The binder, a nanobody, covers one face of a helix on a DUF6985 domain-containing protein from Lachnospiraceae, together with the neighbouring N-terminal segment. This surface mixes acidic and basic side chains with small nonpolar ones.

Target sequence: MNKIKMNIWGRDFDLPVMIKQFKGKEITDVQKDAVEKFVTCEKVVNEVKDDVEKYVIKNGLKDTGMDSVDNIFKYVIPKTISVPKAKKRVVAIMCNFKFDMEHGLAIVFEDEKLKKIGPQDIVL

Starting nanobody: QLQLVESGGGLVQAGGSMRLSCAASGSVSGYVFGWHRQAPGKQRELVAAIFSHGTNYDDSVKGRFTISRDNTKNTVYLQMNSLKVEDTAVYYCARYGLFNSISIYWGQGTQVTVSS

A model of the two together, with the target as the first chain:
């Protein structure tokens, strides 16, 4: 299983890469390009920290009476990288999320730019 | 064990040009390579990457730097034109692991010093 090594928000991760593949079909060139480009995207991933913190606040932390994140890893832990089959290069970091352990959190990148943050089931 | 050896660094006046080489002890074909640099007191940053289908550059070097490779010589290059004092750094070649390998292989670095 392929893994991507990346320092995310000051911590080193070795993240398994889950490339969506349908039976009898090859991984697409778009999926391969997505993985290749994503291994060089550490800066882009680190730059979205503020967006992830805003999501954490809106989707749980605010209800506890807090309005700022002092340690993001109390709430969000990157676990895997998902690469769906799509027309564009899509890569998502799939995370555990303290305020929704069932659905988790996905940080979705399209063409190496942040597209959306939401529950993991937004990745299709 | 893959080894990467950078060469071509040195002293150059602002506005000048320089080409860095990264000689690999194995194949460069089919792998992602990057040139990183680290200036004094700063974090190491990616400045150029070469993929199976294309290249990408940090905004600070776009239009001035060109990454390329020669698969027959197992060598990756960084052509640096219109050099600025702020380009002064140690430059590192890196090969990224993909598919069957997750290791990142680093060279020892080569110093580039741009004088005004």
């Amino acid at each position: 299983m392929n893994k991507i090594k990346m320092n995310i928000w000051g911590r080193d991760f070795d993240l398994p890469v889950m490339i969506k593949q349908f039976k009898g079909k090859e991984i697409t060139d778009v999926q391969k390009d997505a993985v290749e480009k994503f291994v060089t995207c550490e800066k882009v991933v680190n730059e979205v920290k503020d967006d992830v913190e805003k999501y954490v606040i809106k989707n749980g932390l605010k209800d506890t009476g807090m309005d700022s994140v002092d340690n993001i890893f109390k709430y969000v832990i990157p676990k895997t990288i998902s690469v769906p089959k799509a027309k564009k290069r899509v890569v998502a970091i799939m995370c555990n999320f303290k305020f929704d352990m069932e659905h988790g959190l996905a940080i979705v990148f399209e063409d190496e730019k942040l597209k959306k943050i939401g529950p993991q089931d937004i990745v299709l | 064990q893959l080894q990467l050896v950078e060469s071509g660094g040195g002293l150059v006046q602002a506005g000048g040009s320089m080409r860095l080489s990264c000689a690999a002890s194995g194949s460069v074909s089919g792998y992602v390579f990057g040139w990183h640099r680290q200036a004094p007191g700063k974090q190491r940053e990616l400045v150029a990457a070469i993929f199976s289908h294309g290249t990408n550059y940090d905004d600070s070097v776009k239009g001035r730097f060109t990454i390329s490779r020669d698969n027959t010589k197992n060598t990756v290059y960084l052509q640096m034109n219109s050099l600025k004092v702020e380009d002064t750094a140690v430059y590192y070649c890196a090969r990224y692991g993909l598919f069957n390998s997750i290791s990142i292989y680093w060279g020892q670095g080569t110093q580039v010093t741009v004088s005004s």

All the structures and outcomes here are computed rather than measured, with each predicted complex judged at its interface. Residues are numbered sequentially along each chain, not by an antibody scheme.

At the start, the binder's CDR2 loop lies along the helix, meeting target D33, E36, K37, T40 and K43. Its CDR3 loop reaches from target V35 and V39 on that helix to N2 and K3 near the N terminus.

What happens when CDR3 changes from F to V at position 99? The modelled interface deteriorates sharply. Binder F99 rests against target N2 and forms a backbone hydrogen bond with it, whereas the valine variant cannot be placed reliably. Valine has the same backbone groups, so the missing ring is the likelier cause.

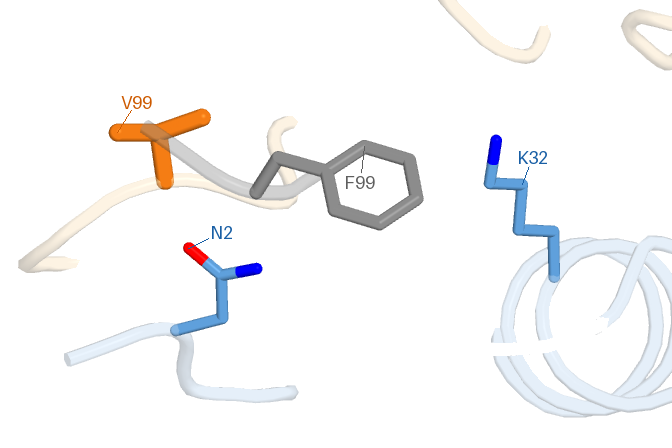
F to V at position 99 beside target N2 and K32, with the old side chain gray, the new one orange and target residues blue. Here and below, any dashes link polar atoms that lie close in one sampled model; only those that persist from model to model count as bonds in the text.

How does F to N at position 99 compare with the starting design? It is predicted to be very harmful. Again, no dependable binding arrangement emerges. With both a small nonpolar residue and a small polar one faring badly, size or aromatic shape probably matters here.

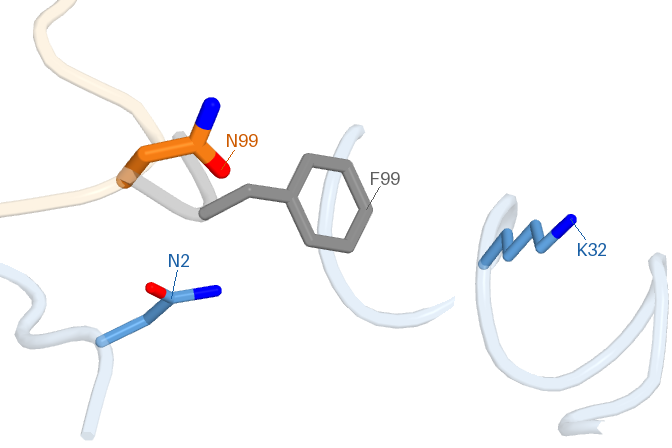
F to N at position 99, with target N2 and K32.

What about the next CDR3 residue, with N to T at position 100? The change is predicted to be harmless, but brings no gain and is not kept. Both residues make a backbone hydrogen bond to target N2, a contact that need not depend on the side chain.

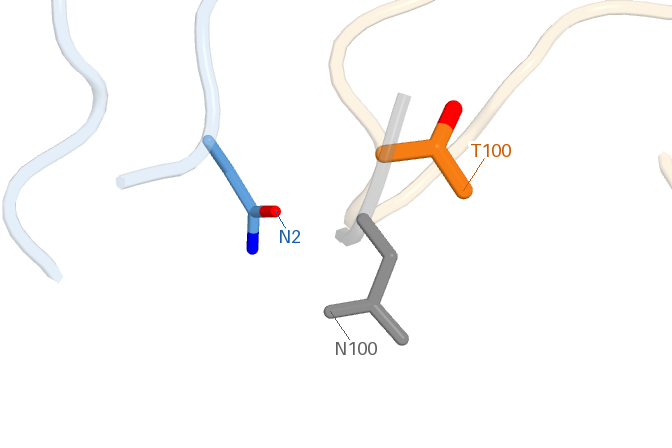
N to T at position 100, with target N2.

What comes of pairing H to R at position 53 in CDR2 with I to Q at position 104 in CDR3? The modelled interface improves greatly, and both changes are carried forward. Histidine hydrogen-bonds to target D33, while the longer, positively charged arginine forms a salt bridge with it and lies against target D29. Binder position 104 only grazes target K5 either way. The contacts point to arginine, but this round cannot separate the two changes.

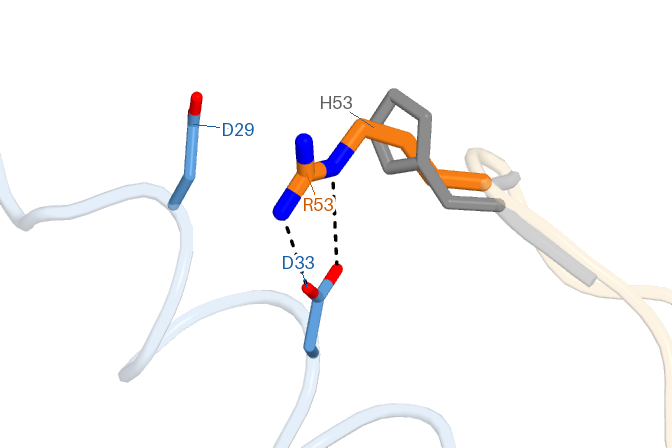
H to R at position 53, with target D29 and D33.

How does I to N at position 102 in CDR3 fare? It is expected to help and joins the best design so far. Isoleucine presses against target K3, whereas asparagine only brushes M1 and K3. A polar amide may suit this charged end of the target, though the contacts alone do not explain the gain.

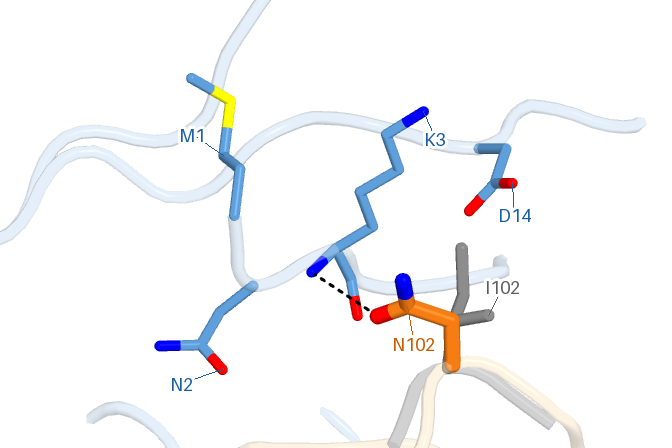
I to N at position 102, with target M1, N2, K3 and D14.

What does R to K at position 53 do? The two are about level by the score, and arginine stays. By now binder R53 forms salt bridges with both target D29 and D33, while lysine merely skims target K37. Positive charge near the acidic patch may therefore matter more than any particular bridge.

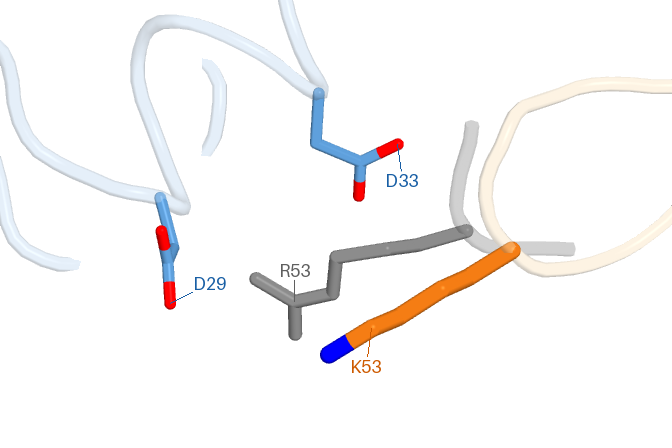
R to K at position 53, with target D29 and D33.

What follows from N to P at position 56 in CDR2? This is expected to hurt badly. Binder N56 has no consistent contact with the target, yet proline leaves the nanobody without a credible placement. Proline restricts the backbone and lacks an amide hydrogen, so it may distort CDR2.

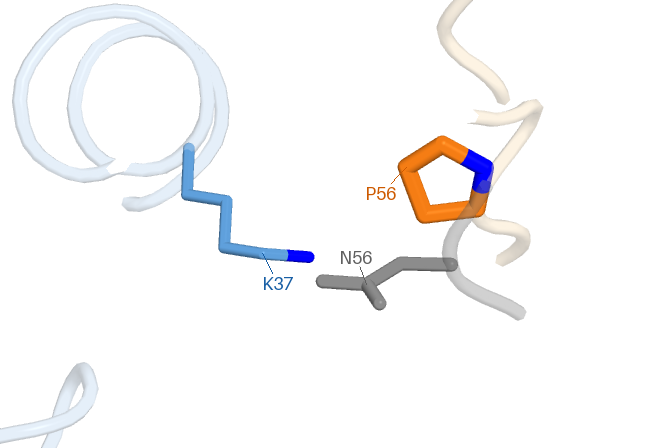
N to P at position 56, with target K37.

How does CDR3 respond to G to Y at position 97? The variant is far inferior by the score. Glycine lightly touches target K3 and V39, and tyrosine finds no lasting contact despite its size. The loop may need glycine's compactness or backbone freedom.

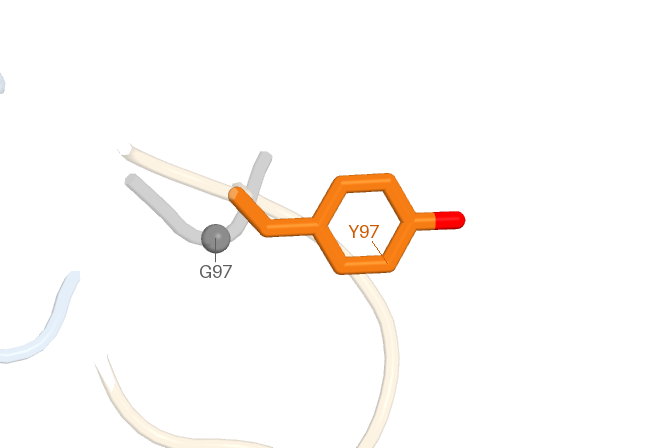
G to Y at binder position 97.

What is the effect of L to V at position 98, also in CDR3? It is predicted to be helpful and is kept. Leucine sits against target V35 and E36, while valine meets V35 and V39, a nonpolar pair that suits it. Binder F99 also gains contact with target I19 and I27, and binder N102 gains a hydrogen bond to the backbone of target M1. The shorter side chain plausibly lets the loop settle closer.

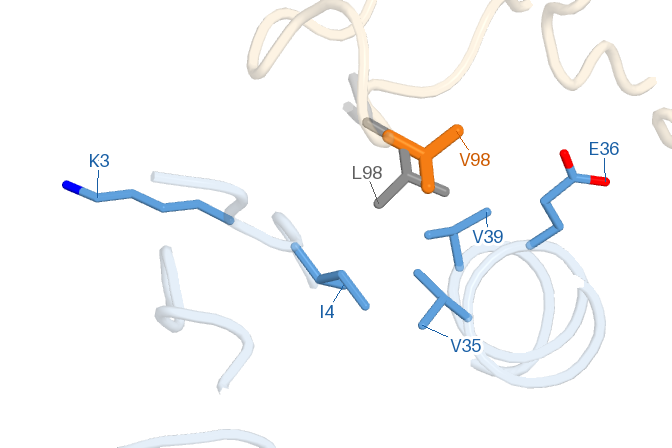
L to V at position 98, with target K3, I4, V35, E36 and V39.

Where does R to Y at position 53 rank? It is inferior by the score to the best design so far. The salt bridges to target D29 and D33 give way to glancing contacts with D33, E36 and K37. Since lysine loses those bridges at no evident cost, tyrosine's lack of charge or its bulky ring is the likelier problem.

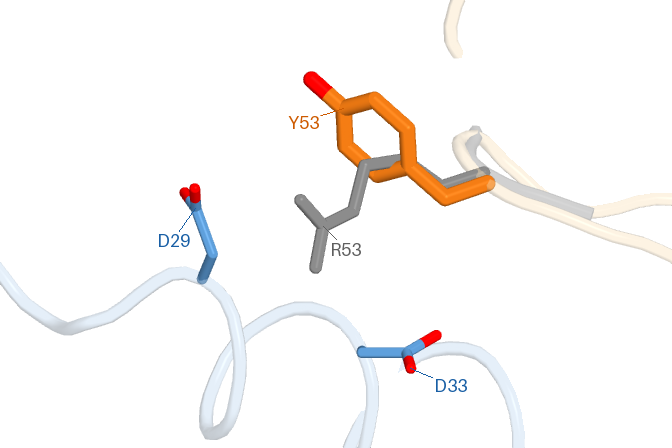
R to Y at position 53, with target D29 and D33.

What if CDR2 takes both A to V at position 49 and F to M at position 51? Together they are predicted to be very harmful. Binder A49 just reaches target T40, and binder F51 lies across target E36, K37 and T40. The variant yields no trustworthy complex, and either change could be responsible.

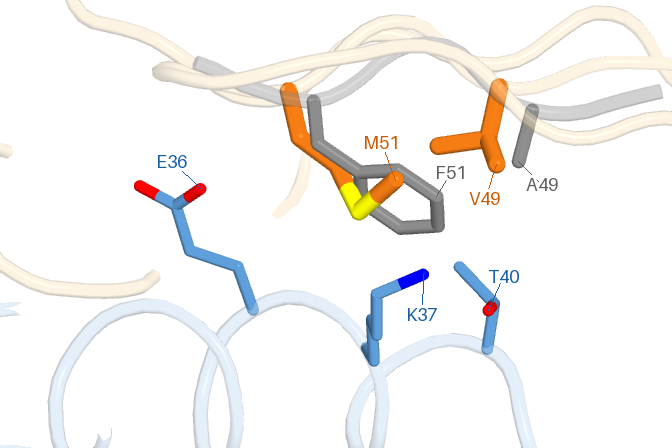
F to M at position 51 and A to V at position 49, with target E36, K37 and T40.

And F to L at position 51, on its own? The modelled interface deteriorates. Leucine retains target E36 and K37 but loses T40, which binder A49 now leans on. Binder N102 also loses its hydrogen bonds to the backbone of target M1 and K3, both present in the best design so far. A smaller hydrophobic residue seems to replace the ring only in part.

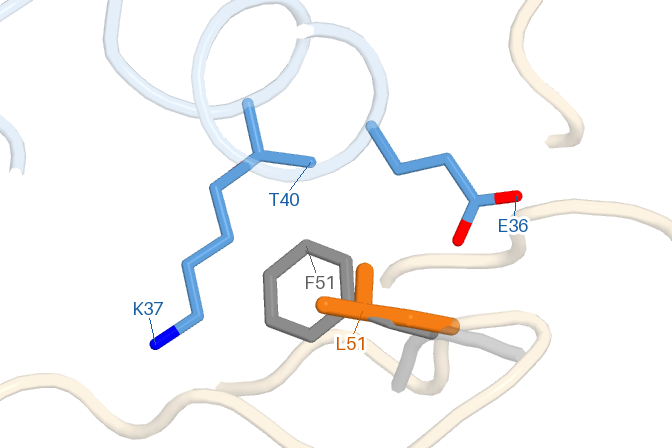
F to L at position 51, with target E36, K37 and T40.

How does F to Q at position 51 turn out? It is expected to hurt severely. With the ring gone from target E36, K37 and T40, the prediction settles on no reliable arrangement. Those residues offer nonpolar carbon surfaces as well as polar groups, and glutamine probably covers them poorly.

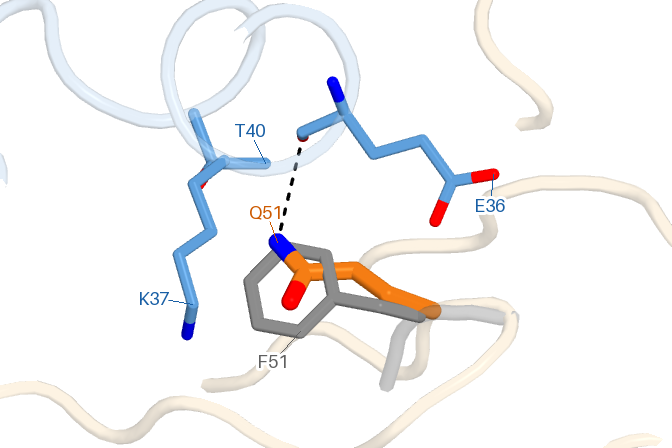
F to Q at position 51, with target E36, K37 and T40.

What does a round with G to W at position 97 show? The modelled interface deteriorates markedly. Tryptophan makes fuller contact with target K3 than glycine does, but binder N102 loses both hydrogen bonds to the target backbone. As with tyrosine, a large ring here may disturb how CDR3 sits.

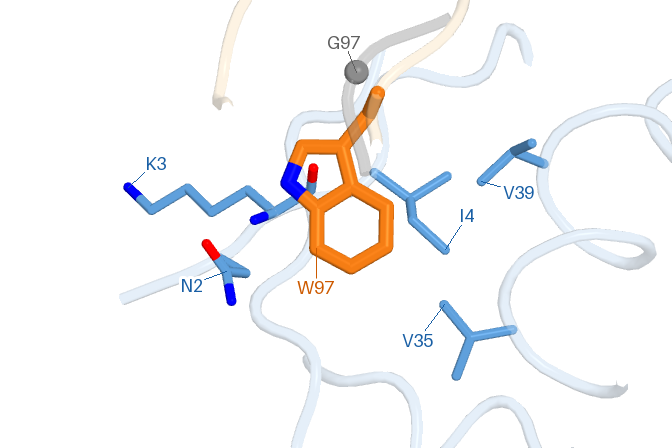
G to W at position 97, with target N2, K3, I4, V35 and V39.

How does R to K at position 53 fare now that the binder carries V98? It is again predicted to be harmless, and arginine is retained. Lysine gives up the salt bridges for faint contacts with target D29, E36 and K37, which fits the idea that the charge itself is what counts.

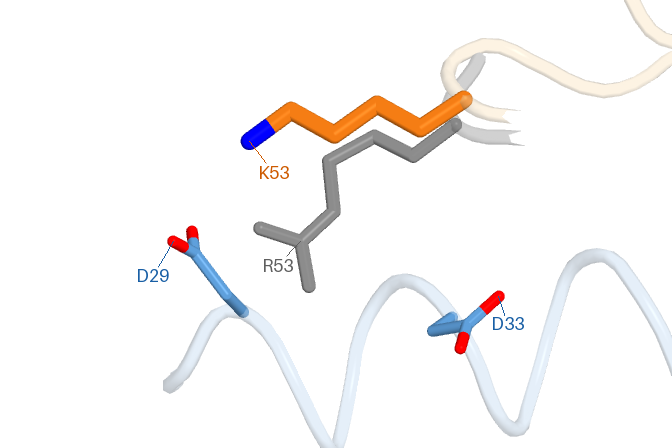
R to K at position 53, beside target D29 and D33.

What does F to V at position 99 do in this same background? It is far inferior by the score. Phenylalanine now nestles among target I19, I27, K32, V35 and E36, of which valine reaches only V35. The backbone hydrogen bond to target N2 disappears, as do both bonds from binder N102, suggesting that the ring anchors the loop.

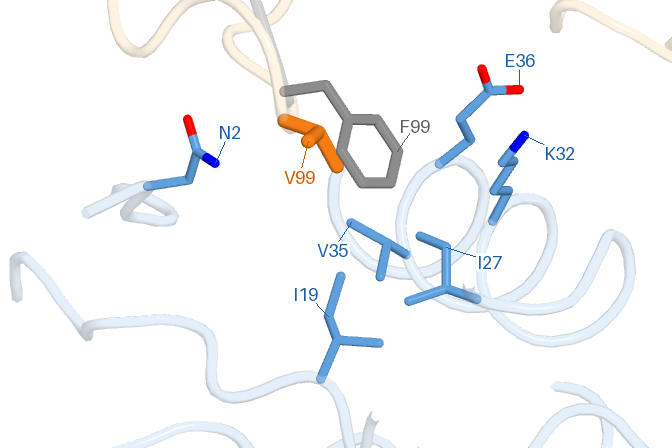
F to V at position 99, with target N2, I19, I27, K32, V35 and E36.

What results from S to F at position 52 together with N to D at position 56, both in CDR2? The pair is expected to hurt greatly. Phenylalanine keeps the backbone hydrogen bond to target E36 but cannot make the one from serine's hydroxyl. Aspartate gains only a slight touch on target K37, and binder N102 loses its bond to the backbone of target K3. The missing hydroxyl is a plausible cause, but neither change is tested alone.

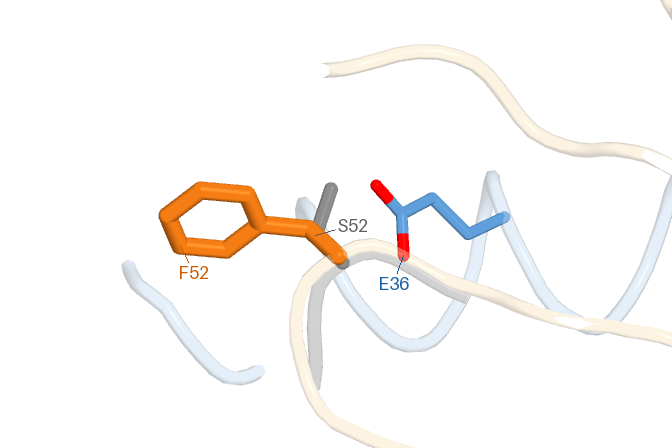
S to F at position 52, with target E36.

What happens with F to T at position 51? The change is predicted to be very harmful. Phenylalanine spans target E36, K37 and T40, while the threonine variant has no convincing placement. This short, polar side chain presumably cannot cover the same stretch of helix.

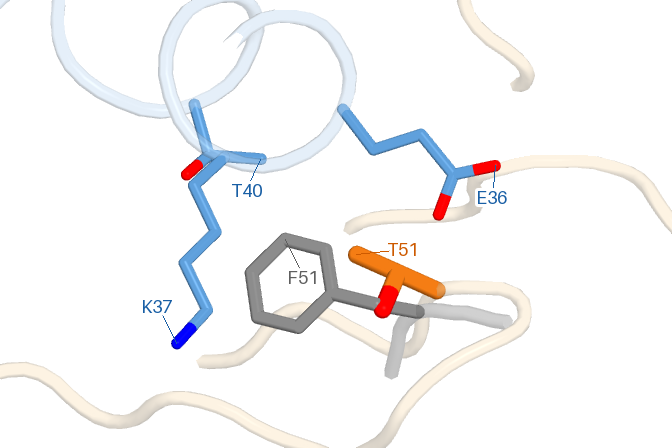
F to T at position 51, with target E36, K37 and T40.

The best design overall carries H to R at position 53, L to V at position 98, I to N at position 102 and I to Q at position 104. It is far superior to the start by the score, and its interface is predicted with confidence.

Its sequence: QLQLVESGGGLVQAGGSMRLSCAASGSVSGYVFGWHRQAPGKQRELVAAIFSRGTNYDDSVKGRFTISRDNTKNTVYLQMNSLKVEDTAVYYCARYGVFNSNSQYWGQGTQVTVSS

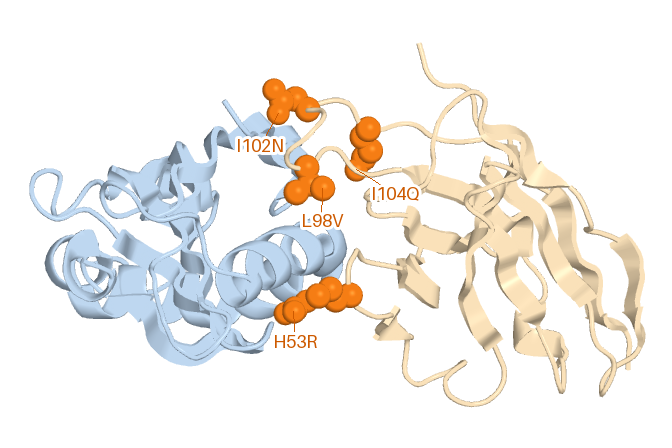
The whole final complex, with the target pale blue, the binder pale orange and the side chains that differ from the start as orange spheres.

Against this target, the predictions favor two aromatic anchors on the binder: F51 across target E36, K37 and T40, and F99 among target I19, I27, K32, V35 and E36. They also favor a compact hydrophobic residue at binder position 98, facing target V35 and V39, and a positive one, R or K, at position 53 near target D29 and D33. At position 102 they prefer asparagine, which hydrogen-bonds to the target's N-terminal backbone, over isoleucine.

The favored design keeps the hydrogen bonds from binder S52 to target E36, the salt bridge from binder D58 to target K43, and binder V32, L46 and Y96 against the helix. None of these is tested on its own, and neither is binder Q104. The predictions argue against smaller or polar replacements for either anchor, large rings in place of binder G97, tyrosine at position 53 and proline at position 56.